# Editing an antibody Fv against a Gp49 family protein

The starting design is an antibody Fv that lies across helices and a strand of a Gp49 family protein from Pseudomonadota. Every structure and binding effect here is predicted rather than measured.

Target: MLNDQAVEQEIQEKGLTAPRVTVDHIFSMMNRVSFFFSQPAGTTSTFCHAYLDQKFYLATGHSACVSPENFDAELGRTIAERNVREQVSKRLWELEGYRLYAQLNGEKPIT

Starting design: VH: DVQLQESGPSLVKPSQTLSLTCSVTGDSVTRFYWSWIRKFPGNRLEYMGYVQFDGDTFYNPSLKSRISITRDTSKNQYYLDLNSVTTEDTATYYCANLNNFYWGQGTLVTVSA VL: DIVLTQSPATLSVTPGNSVSLSCRASQSIKYYLHWYQQKSHESPRLLIKYARARESGIPSRFSGSGSGTDFTLSINSVETEDFGMYFCQQGFLLMATFGGGTKLEIK

In silico complex, binder last:
């Protein structure tokens, strides 16, 4: 898997400076993400719901264990958080990629 | 500019509760995550826990039975209560928002008879 | 927990020479590794965020590299004001963890 920093450096070395979504832009967006956790009573499930700016839904991560005696509420939160962070990054790249595409192609605002 | 400032006692006796206040200016305690972090003599840093934008909390498991983090949104402050302290709780305490890399100046709390 | 191991614990250097400080994570944290400098009686000062992005106002002699589990902070031509403690911090999870620190001292 290519290193994102190495890819950025190669882009600059090759003069590929047309508008694009950058790694730094996505990192700045990750700072706007908030996580809500829930652990429904009677289950071994932990959910982590991610929102941009505390309002715009991005993704949900989930953890669970088959055997109830293996349930650990704090571990469940950690696993669910880890899982949702992978989904959030992917979602932000997709959303920002489309937003840039629409800008470059002169798409009109939705009314 | 965002500023975080710790306040509270510098000396606490063993078995008592250590209580600290973080006053926040330039941002709201209803946004993101607001943390307490401490640095022990010997320079080890320990993340203690946070209160988040909706008031929910998360605590380091090593402190779970002793720690409480709360907030007052009308004063834009959040608080640390650490119960049943021992001399091993002597440290410099920081309030922080690590999402935005904000740190308070730190306050040394000594636990001593 | 994600454990961060910093090495060496102490690094003695003559001003003008260059050094590298290591931080190793017990599991992949991608690029979510931050570097701080902390001098006596001060709060941590952010140097490098997201493994490589130098914070505004930080001299260009500081640089960061690495990803996944192995990270390096490099200081080219160390100056006398650079002596102090250096910490790495993972921002991969909400519950942060910190390395044990590297003390940079004059040789």
């Amino acid at each position: 898997m290519l290193n994102d920093q190495a890819v950025e450096q190669e882009i600059q070395e090759k003069g590929l400076t047309a508008p694009r979504v950058t790694v730094d832009h996505i990192f700045s967006m990750m700072n706007r993400v908030s996580f809500f956790f829930s652990q429904p009573a009677g289950t071994t499930s932990t959910f982590c719901h991610a929102y941009l700016d505390q309002k715009f839904y991005l993704a949900t991560g989930h953890s669970a264990c088959v055997s109830p005696e293996n349930f650990d509420a704090e571990l469940g939160r950690t696993i669910a958080e880890r899982n949702v962070r992978e989904q959030v990054s992917k979602r932000l790249w997709e959303l920002e990629g489309y937003r840039l595409y629409a800008q470059l192609n002169g798409e009109k605002p939705i009314t | 500019d965002v500023q975080l400032q710790e306040s509270g006692p510098s000396l606490v006796k063993p078995s008592q509760t250590l209580s600290l206040t973080c006053s926040v200016t330039g941002d709201s305690v209803t946004r993101f995550y607001w943390s307490w972090i401490r640095k022990f003599p010997g320079n080890r840093l320990e993340y203690m826990g946070y209160v988040q934008f909706d008031g929910d909390t998360f605590y380091n498991p090593s402190l779970k039975s002793r720690i409480s983090i709360t907030r007052d949104t009308s004063k834009n402050q959040y608080y640390l209560d650490l119960n049943s302290v021992t001399t091993e709780d002597t440290a410099t305490y920081y309030c922080a928002n690590l999402n935005n890399f904000y740190w308070g100046q730190g306050t040394l709390v000594t636990v001593s008879a | 927990d994600i454990v961060l191991t910093q090495s060496p614990a102490t690094l003695s250097v003559t001003p003008g020479n260059s050094v590298s400080l290591s931080c190793r994570a017990s599991q992949s944290i991608k690029y979510y590794l931050h570097w701080y400098q902390q001098k006596s009686h001060e709060s941590p000062r952010l140097l490098i965020k997201y493994a490589r992005a130098r914070e505004s106002g930080i001299p260009s002699r500081f640089s960061g590299s690495g990803s996944g589990t192995d990270f390096t902070l490099s200081i080219n031509s160390v100056e006398t004001e650079d002596f102090g403690m250096y910490f790495c911090q993972q921002g991969f999870l909400l519950m942060a963890t910190f390395g044990g620190g590297t003390k940079l001292e004059i040789k």

Residues are numbered sequentially along each chain, without an antibody numbering scheme.

Heavy-chain F53 rests on target strand residues S34, F35 and F36 and on loop residue Q54, while heavy-chain Y50 and F58 meet target R77. Light-chain Y31 and Y50 cover target F27 on one helix. Light-chain F92, L93 and L94 follow the target's helical stretch from T78 to R85, with L94 also reaching the strand.

## Light-chain L93T

Light-chain L93T greatly underperforms the starting design in silico. The leucine lies against target T78 and E81, whereas the threonine variant cannot be placed reliably. A shorter, more polar side chain probably covers this helix surface poorly.

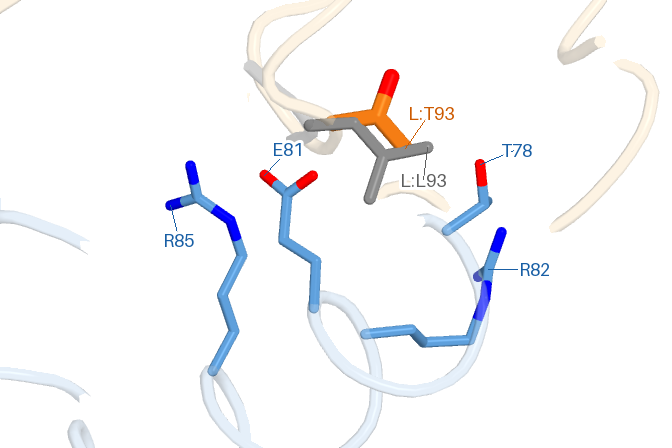
Light-chain L93T overlaid on the earlier pose, with the old side chain gray, the new one orange and target T78, E81, R82 and R85 blue. Each close-up shows one of several predicted models, with close polar atoms joined by dashes; a bond that most other predictions lack is treated as absent in the text.

## Heavy-chain Y33D + light-chain Y32F + G91T + L94F

Heavy-chain Y33D + light-chain Y32F + G91T + L94F is predicted to be severely damaging. Beforehand, heavy-chain Y33 touches target S34 and hydrogen-bonds to the F35 backbone. Light-chain L94 nestles against target F35, F37 and E81, while light-chain Y32 and G91 only graze the target. The variant has no dependable pose, and no single edit can be blamed.

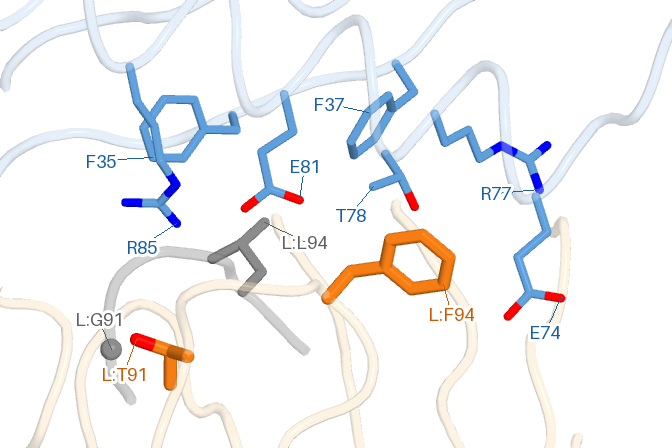
Light-chain L94F + G91T near target F35, F37, E81 and R85.

## Heavy-chain F53L + N99T + light-chain Y32F + L93Q

In silico, heavy-chain F53L + N99T + light-chain Y32F + L93Q underperforms by a wide margin. It shrinks heavy-chain F53 on the strand and makes light-chain L93 polar on the helix; the other two positions have only marginal contacts. Lost packing is a plausible cause, but the new arrangement is uncertain.

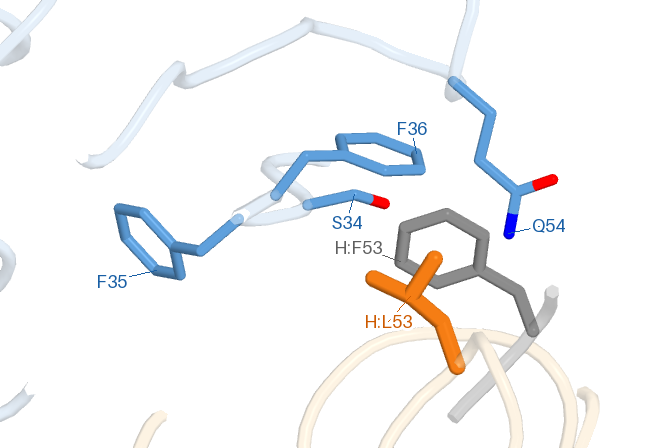
Heavy-chain F53L beside target S34, F35, F36 and Q54.

## Heavy-chain F58G

Heavy-chain F58G outperforms the starting design in silico and becomes the running best. The ring's packing against target R77 disappears, and glycine makes no lasting contact. Meanwhile, heavy-chain Q52 gains a hydrogen bond to the target F35 backbone. Removing bulk may let this binder loop settle against the strand.

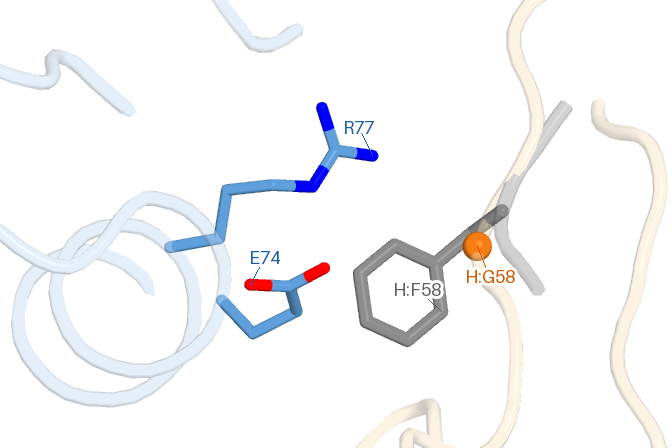
Heavy-chain F58G with target E74 and R77.

## Light-chain L94R

Light-chain L94R is predicted to be damaging. Leucine packs against target F35, F37 and E81, and its backbone hydrogen-bonds to E81. Arginine could in principle pair with that glutamate, but no trustworthy pose emerges. Its charge may be unwelcome beside two phenylalanines.

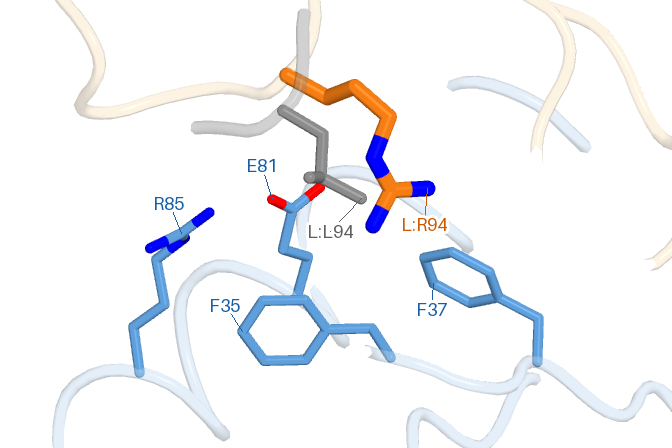
Light-chain L94R among target F35, F37, E81 and R85.

## Heavy-chain F32N

Heavy-chain F32N is predicted to be tolerated, leaving the running best unchanged. Phenylalanine leans on target R32 and makes a backbone hydrogen bond to target Q54. Asparagine instead bonds to the target N31 backbone, and heavy-chain N99 also gains a bond to N31. The exchange appears roughly even.

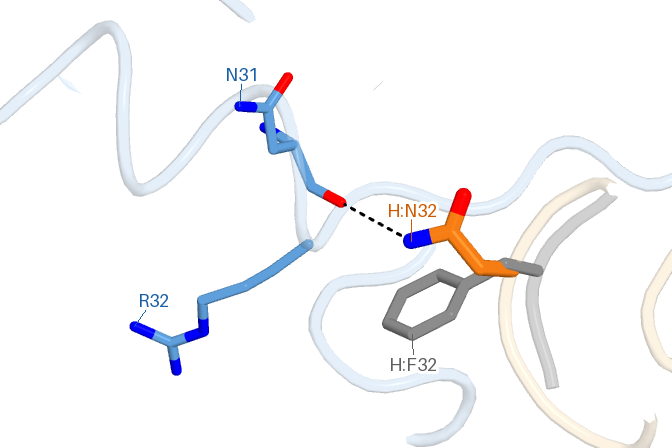
Heavy-chain F32N next to target N31 and R32.

## Light-chain L94W

With light-chain L94W, the design underperforms badly in silico. Leucine's fit against target F35, F37 and E81 gives way to an uncertain pose. Tryptophan is largely hydrophobic too, so its rigid bulk is the likelier problem.

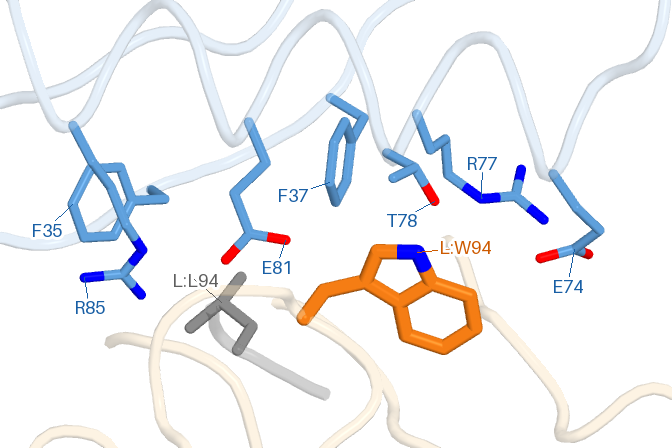
Light-chain L94W with target F35, F37, T78 and E81.

## Light-chain Y50K

Light-chain Y50K is predicted to be highly damaging. Tyrosine lies against target F27 and hydrogen-bonds to N31, while the lysine variant finds no convincing placement. A flexible, charged side chain is probably a poor substitute for a ring on this aromatic patch.

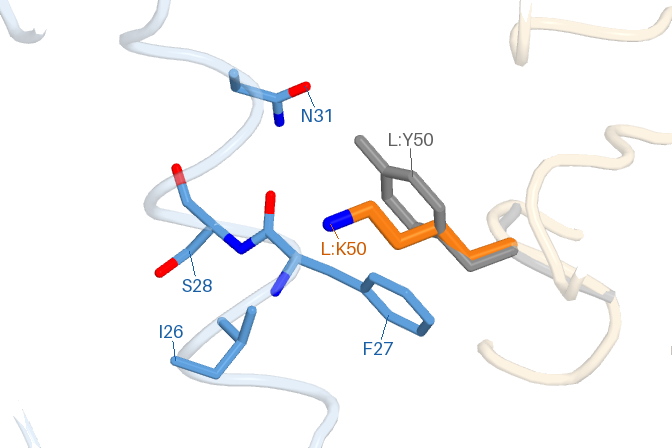
Light-chain Y50K overlaid on the earlier pose, near target I26, F27, S28 and N31.

## Heavy-chain F101Y

Heavy-chain F101Y is predicted to be advantageous and joins F58G in the running best. Phenylalanine has no consistent target contact, and tyrosine only brushes target N31. However, heavy-chain N99 gains a hydrogen bond to the target backbone at N31, and light-chain Y50 gains one at F27. The benefit may therefore be indirect.

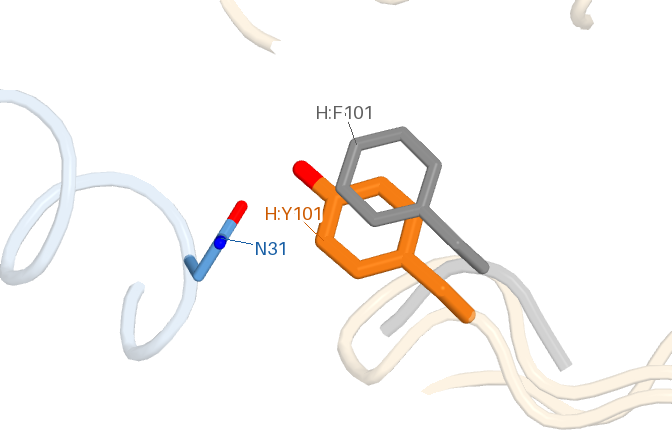
Heavy-chain F101Y beside target N31.

## Heavy-chain D54N + N99Q + N100Q + light-chain L94M

Heavy-chain D54N + N99Q + N100Q + light-chain L94M outperforms the running best in silico, and all four edits carry forward.

Glutamine reaches one carbon farther than asparagine. Heavy-chain Q99 keeps the bond to the target N31 backbone, adds one to the V33 backbone and bonds to N31 through its own backbone. Heavy-chain Q100 also reaches the target N31 backbone, where N100 had no stable contact. Light-chain M94 preserves leucine's contacts, while heavy-chain N54 eases away from target F36.

Elsewhere, packing grows at target M30, N31 and E86. Heavy-chain F32 leaves target R32, and heavy-chain Y33 and light-chain Y50 lose their bonds to the target backbone. The glutamines offer an appealing explanation, but no variant isolates them.

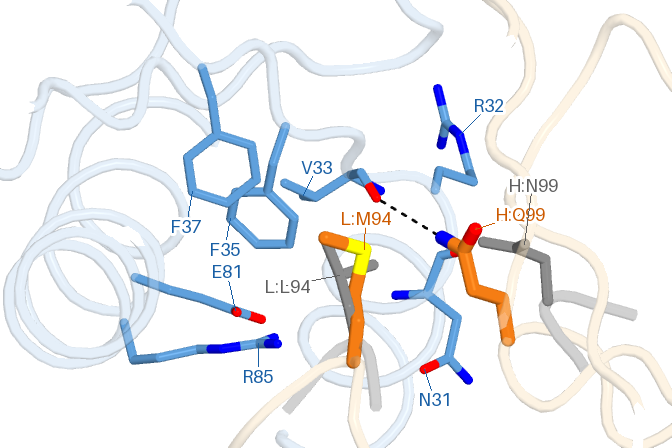
Light-chain L94M + heavy-chain N99Q with target N31, V33, F35, F37 and E81.

## Light-chain R52Y

Light-chain R52Y makes little difference in silico and is not kept. The arginine, originally paired with target D24, now rests on Q5. Tyrosine retains that contact and adds target V23 and F27, so extra packing does not automatically improve predicted binding.

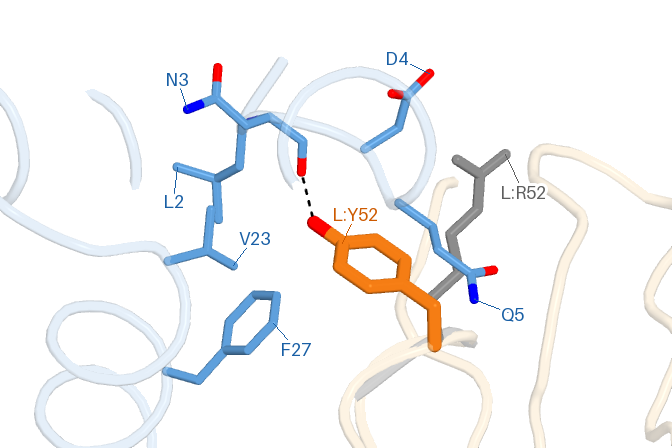
Light-chain R52Y near target Q5, V23 and F27.

## Light-chain Y50W

Light-chain Y50W is predicted to be tolerated, though tyrosine stays. Both rings cover target F27 and M30, but tryptophan packs against N31 instead of hydrogen-bonding to it. Light-chain R52 regains its salt bridge to target D24, and light-chain A53 loses target F27. Set beside Y50K, this suggests that the ring matters more than the hydroxyl.

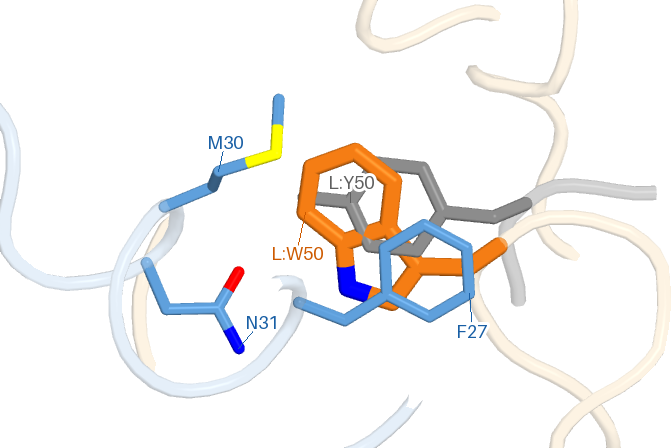
Light-chain Y50W against target F27, M30 and N31.

## Light-chain R52T

In silico, light-chain R52T roughly matches the running best without replacing it. Packing against target Q5 becomes a hydrogen bond. Heavy-chain F32 loses its bond to target Q54 and light-chain Y31 leaves target M30, with no evident net cost.

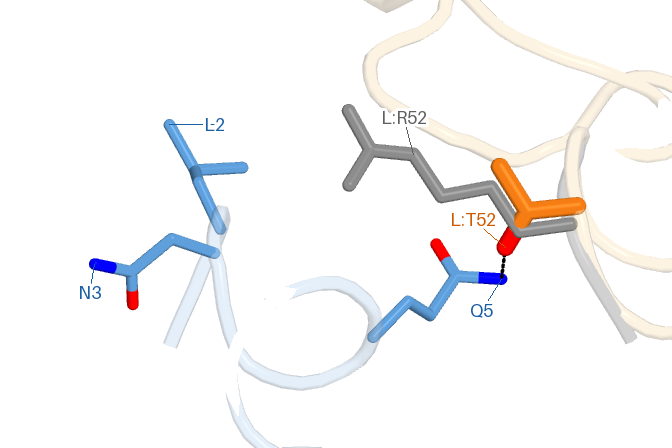
Light-chain R52T with target L2, N3 and Q5.

## Heavy-chain F53L

On its own, heavy-chain F53L sharply underperforms in silico. Leucine still touches target F36 and Q54 but misses S34. Heavy-chain F32 and Q99 each lose a hydrogen bond, and heavy-chain K64 loses its salt bridge to target E74, although heavy-chain Y33 recovers its bond to target F35. The broad, flat ring may help seat the whole heavy chain.

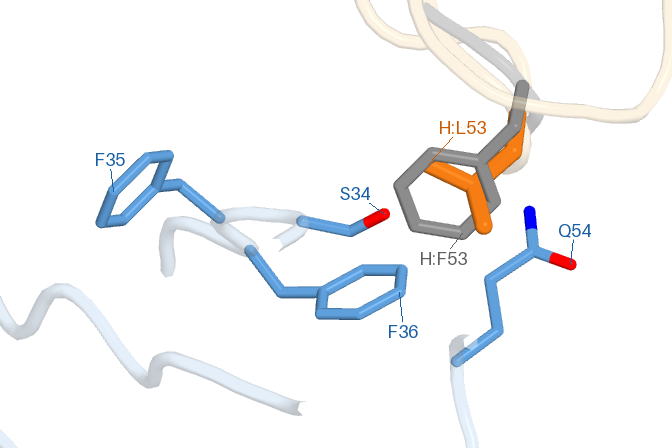
Heavy-chain F53L against target S34, F35, F36 and Q54.

## Light-chain R52I

Light-chain R52I is predicted to be neutral and is set aside. Packing shifts from target Q5 to D4. With charged, aromatic, polar and aliphatic residues all faring alike, this position seems undemanding.

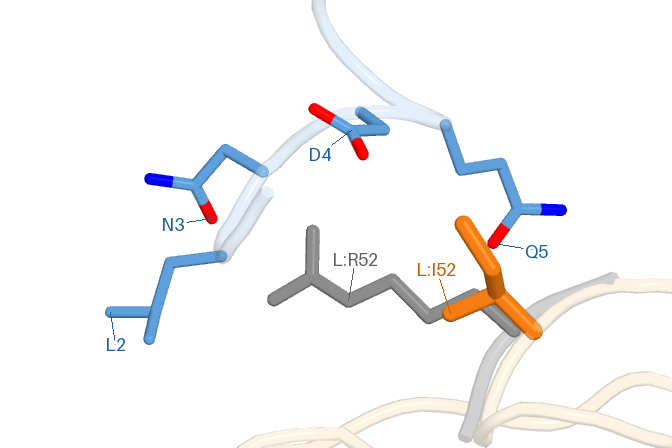
Light-chain R52I near target L2, N3, D4 and Q5.

## Light-chain A53R

Light-chain A53R comes out about level in silico, so alanine remains. Arginine keeps the contact with target F27, adds V23 and forms a salt bridge with D24. Packing lost elsewhere, at target M30, N31 and E86, may cancel those gains.

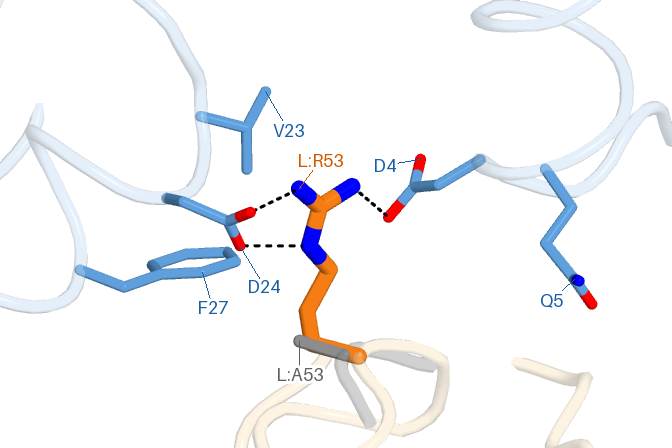
Light-chain A53R beside target V23, D24 and F27.

## Heavy-chain F32L

Heavy-chain F32L is predicted to be tolerated but is not carried forward. Leucine keeps the backbone hydrogen bond to target Q54 and restores packing against R32, while light-chain K30 stops packing against target E86. As with F32N, the ring appears dispensable.

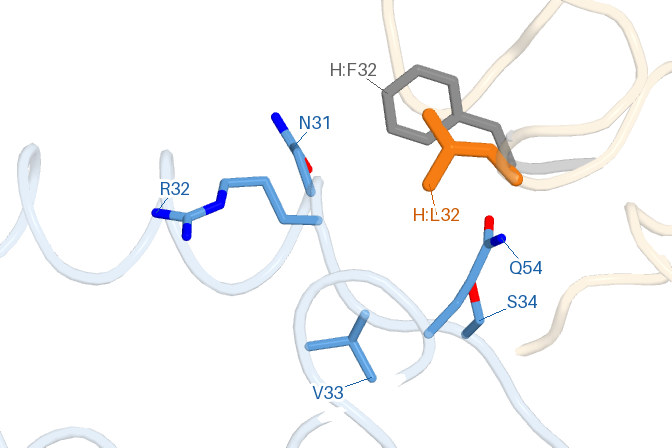
Heavy-chain F32L with target R32, S34 and Q54.

## Heavy-chain R31N

Heavy-chain R31N underperforms the running best in silico. Both side chains merely skim target Q54, so local contacts do not explain the drop. Farther away, heavy-chain Y50 loses its bond to target R77 and light-chain M94 its packing against target E81, while heavy-chain F32 regains target R32.

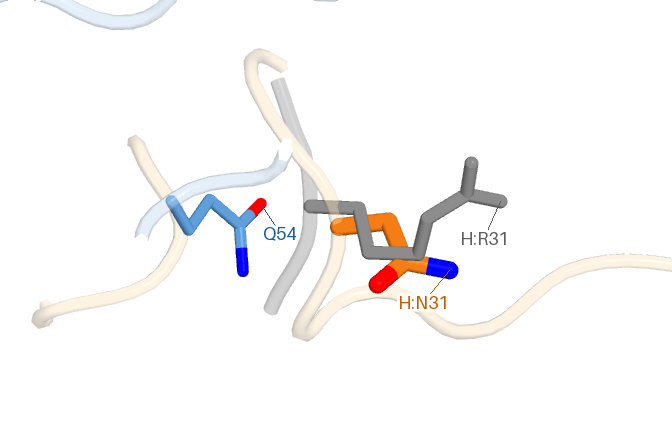
Heavy-chain R31N next to target Q54.

## The resulting design

The overall best carries heavy-chain D54N + F58G + N99Q + N100Q + F101Y and light-chain L94M. It far outperforms the starting design in silico, and its interface is modelled with confidence.

Final design: VH: DVQLQESGPSLVKPSQTLSLTCSVTGDSVTRFYWSWIRKFPGNRLEYMGYVQFNGDTGYNPSLKSRISITRDTSKNQYYLDLNSVTTEDTATYYCANLQQYYWGQGTLVTVSA VL: DIVLTQSPATLSVTPGNSVSLSCRASQSIKYYLHWYQQKSHESPRLLIKYARARESGIPSRFSGSGSGTDFTLSINSVETEDFGMYFCQQGFLMMATFGGGTKLEIK

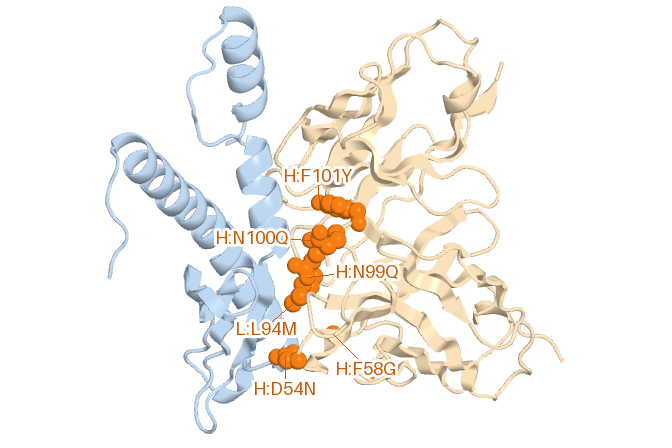
The whole final complex, with the target pale blue, the binder pale orange and side chains that differ from the start as orange spheres.

## What this target wants

The predictions favor two aromatic anchors: phenylalanine at heavy-chain 53 over target S34 and F36, and tyrosine or tryptophan at light-chain 50 over target F27 and M30. They also favor medium-sized hydrophobic side chains, with leucine at light-chain 93 against target T78 and E81, and leucine or methionine at light-chain 94 against target F35, F37 and E81.

Along the target backbone at N31, V33 and F35, the favored design supplies hydrogen bonds from heavy-chain Q52, Q99 and Q100, though the latter two are supported only as part of a combination. Tyrosine is preferred to phenylalanine at heavy-chain 101, as is glycine at heavy-chain 58.

Heavy-chain 32 and light-chain 52 and 53 accept the substitutions tried without clear benefit. The models argue against lysine at light-chain 50, threonine at light-chain 93, arginine or tryptophan at light-chain 94, leucine at heavy-chain 53 and asparagine at heavy-chain 31.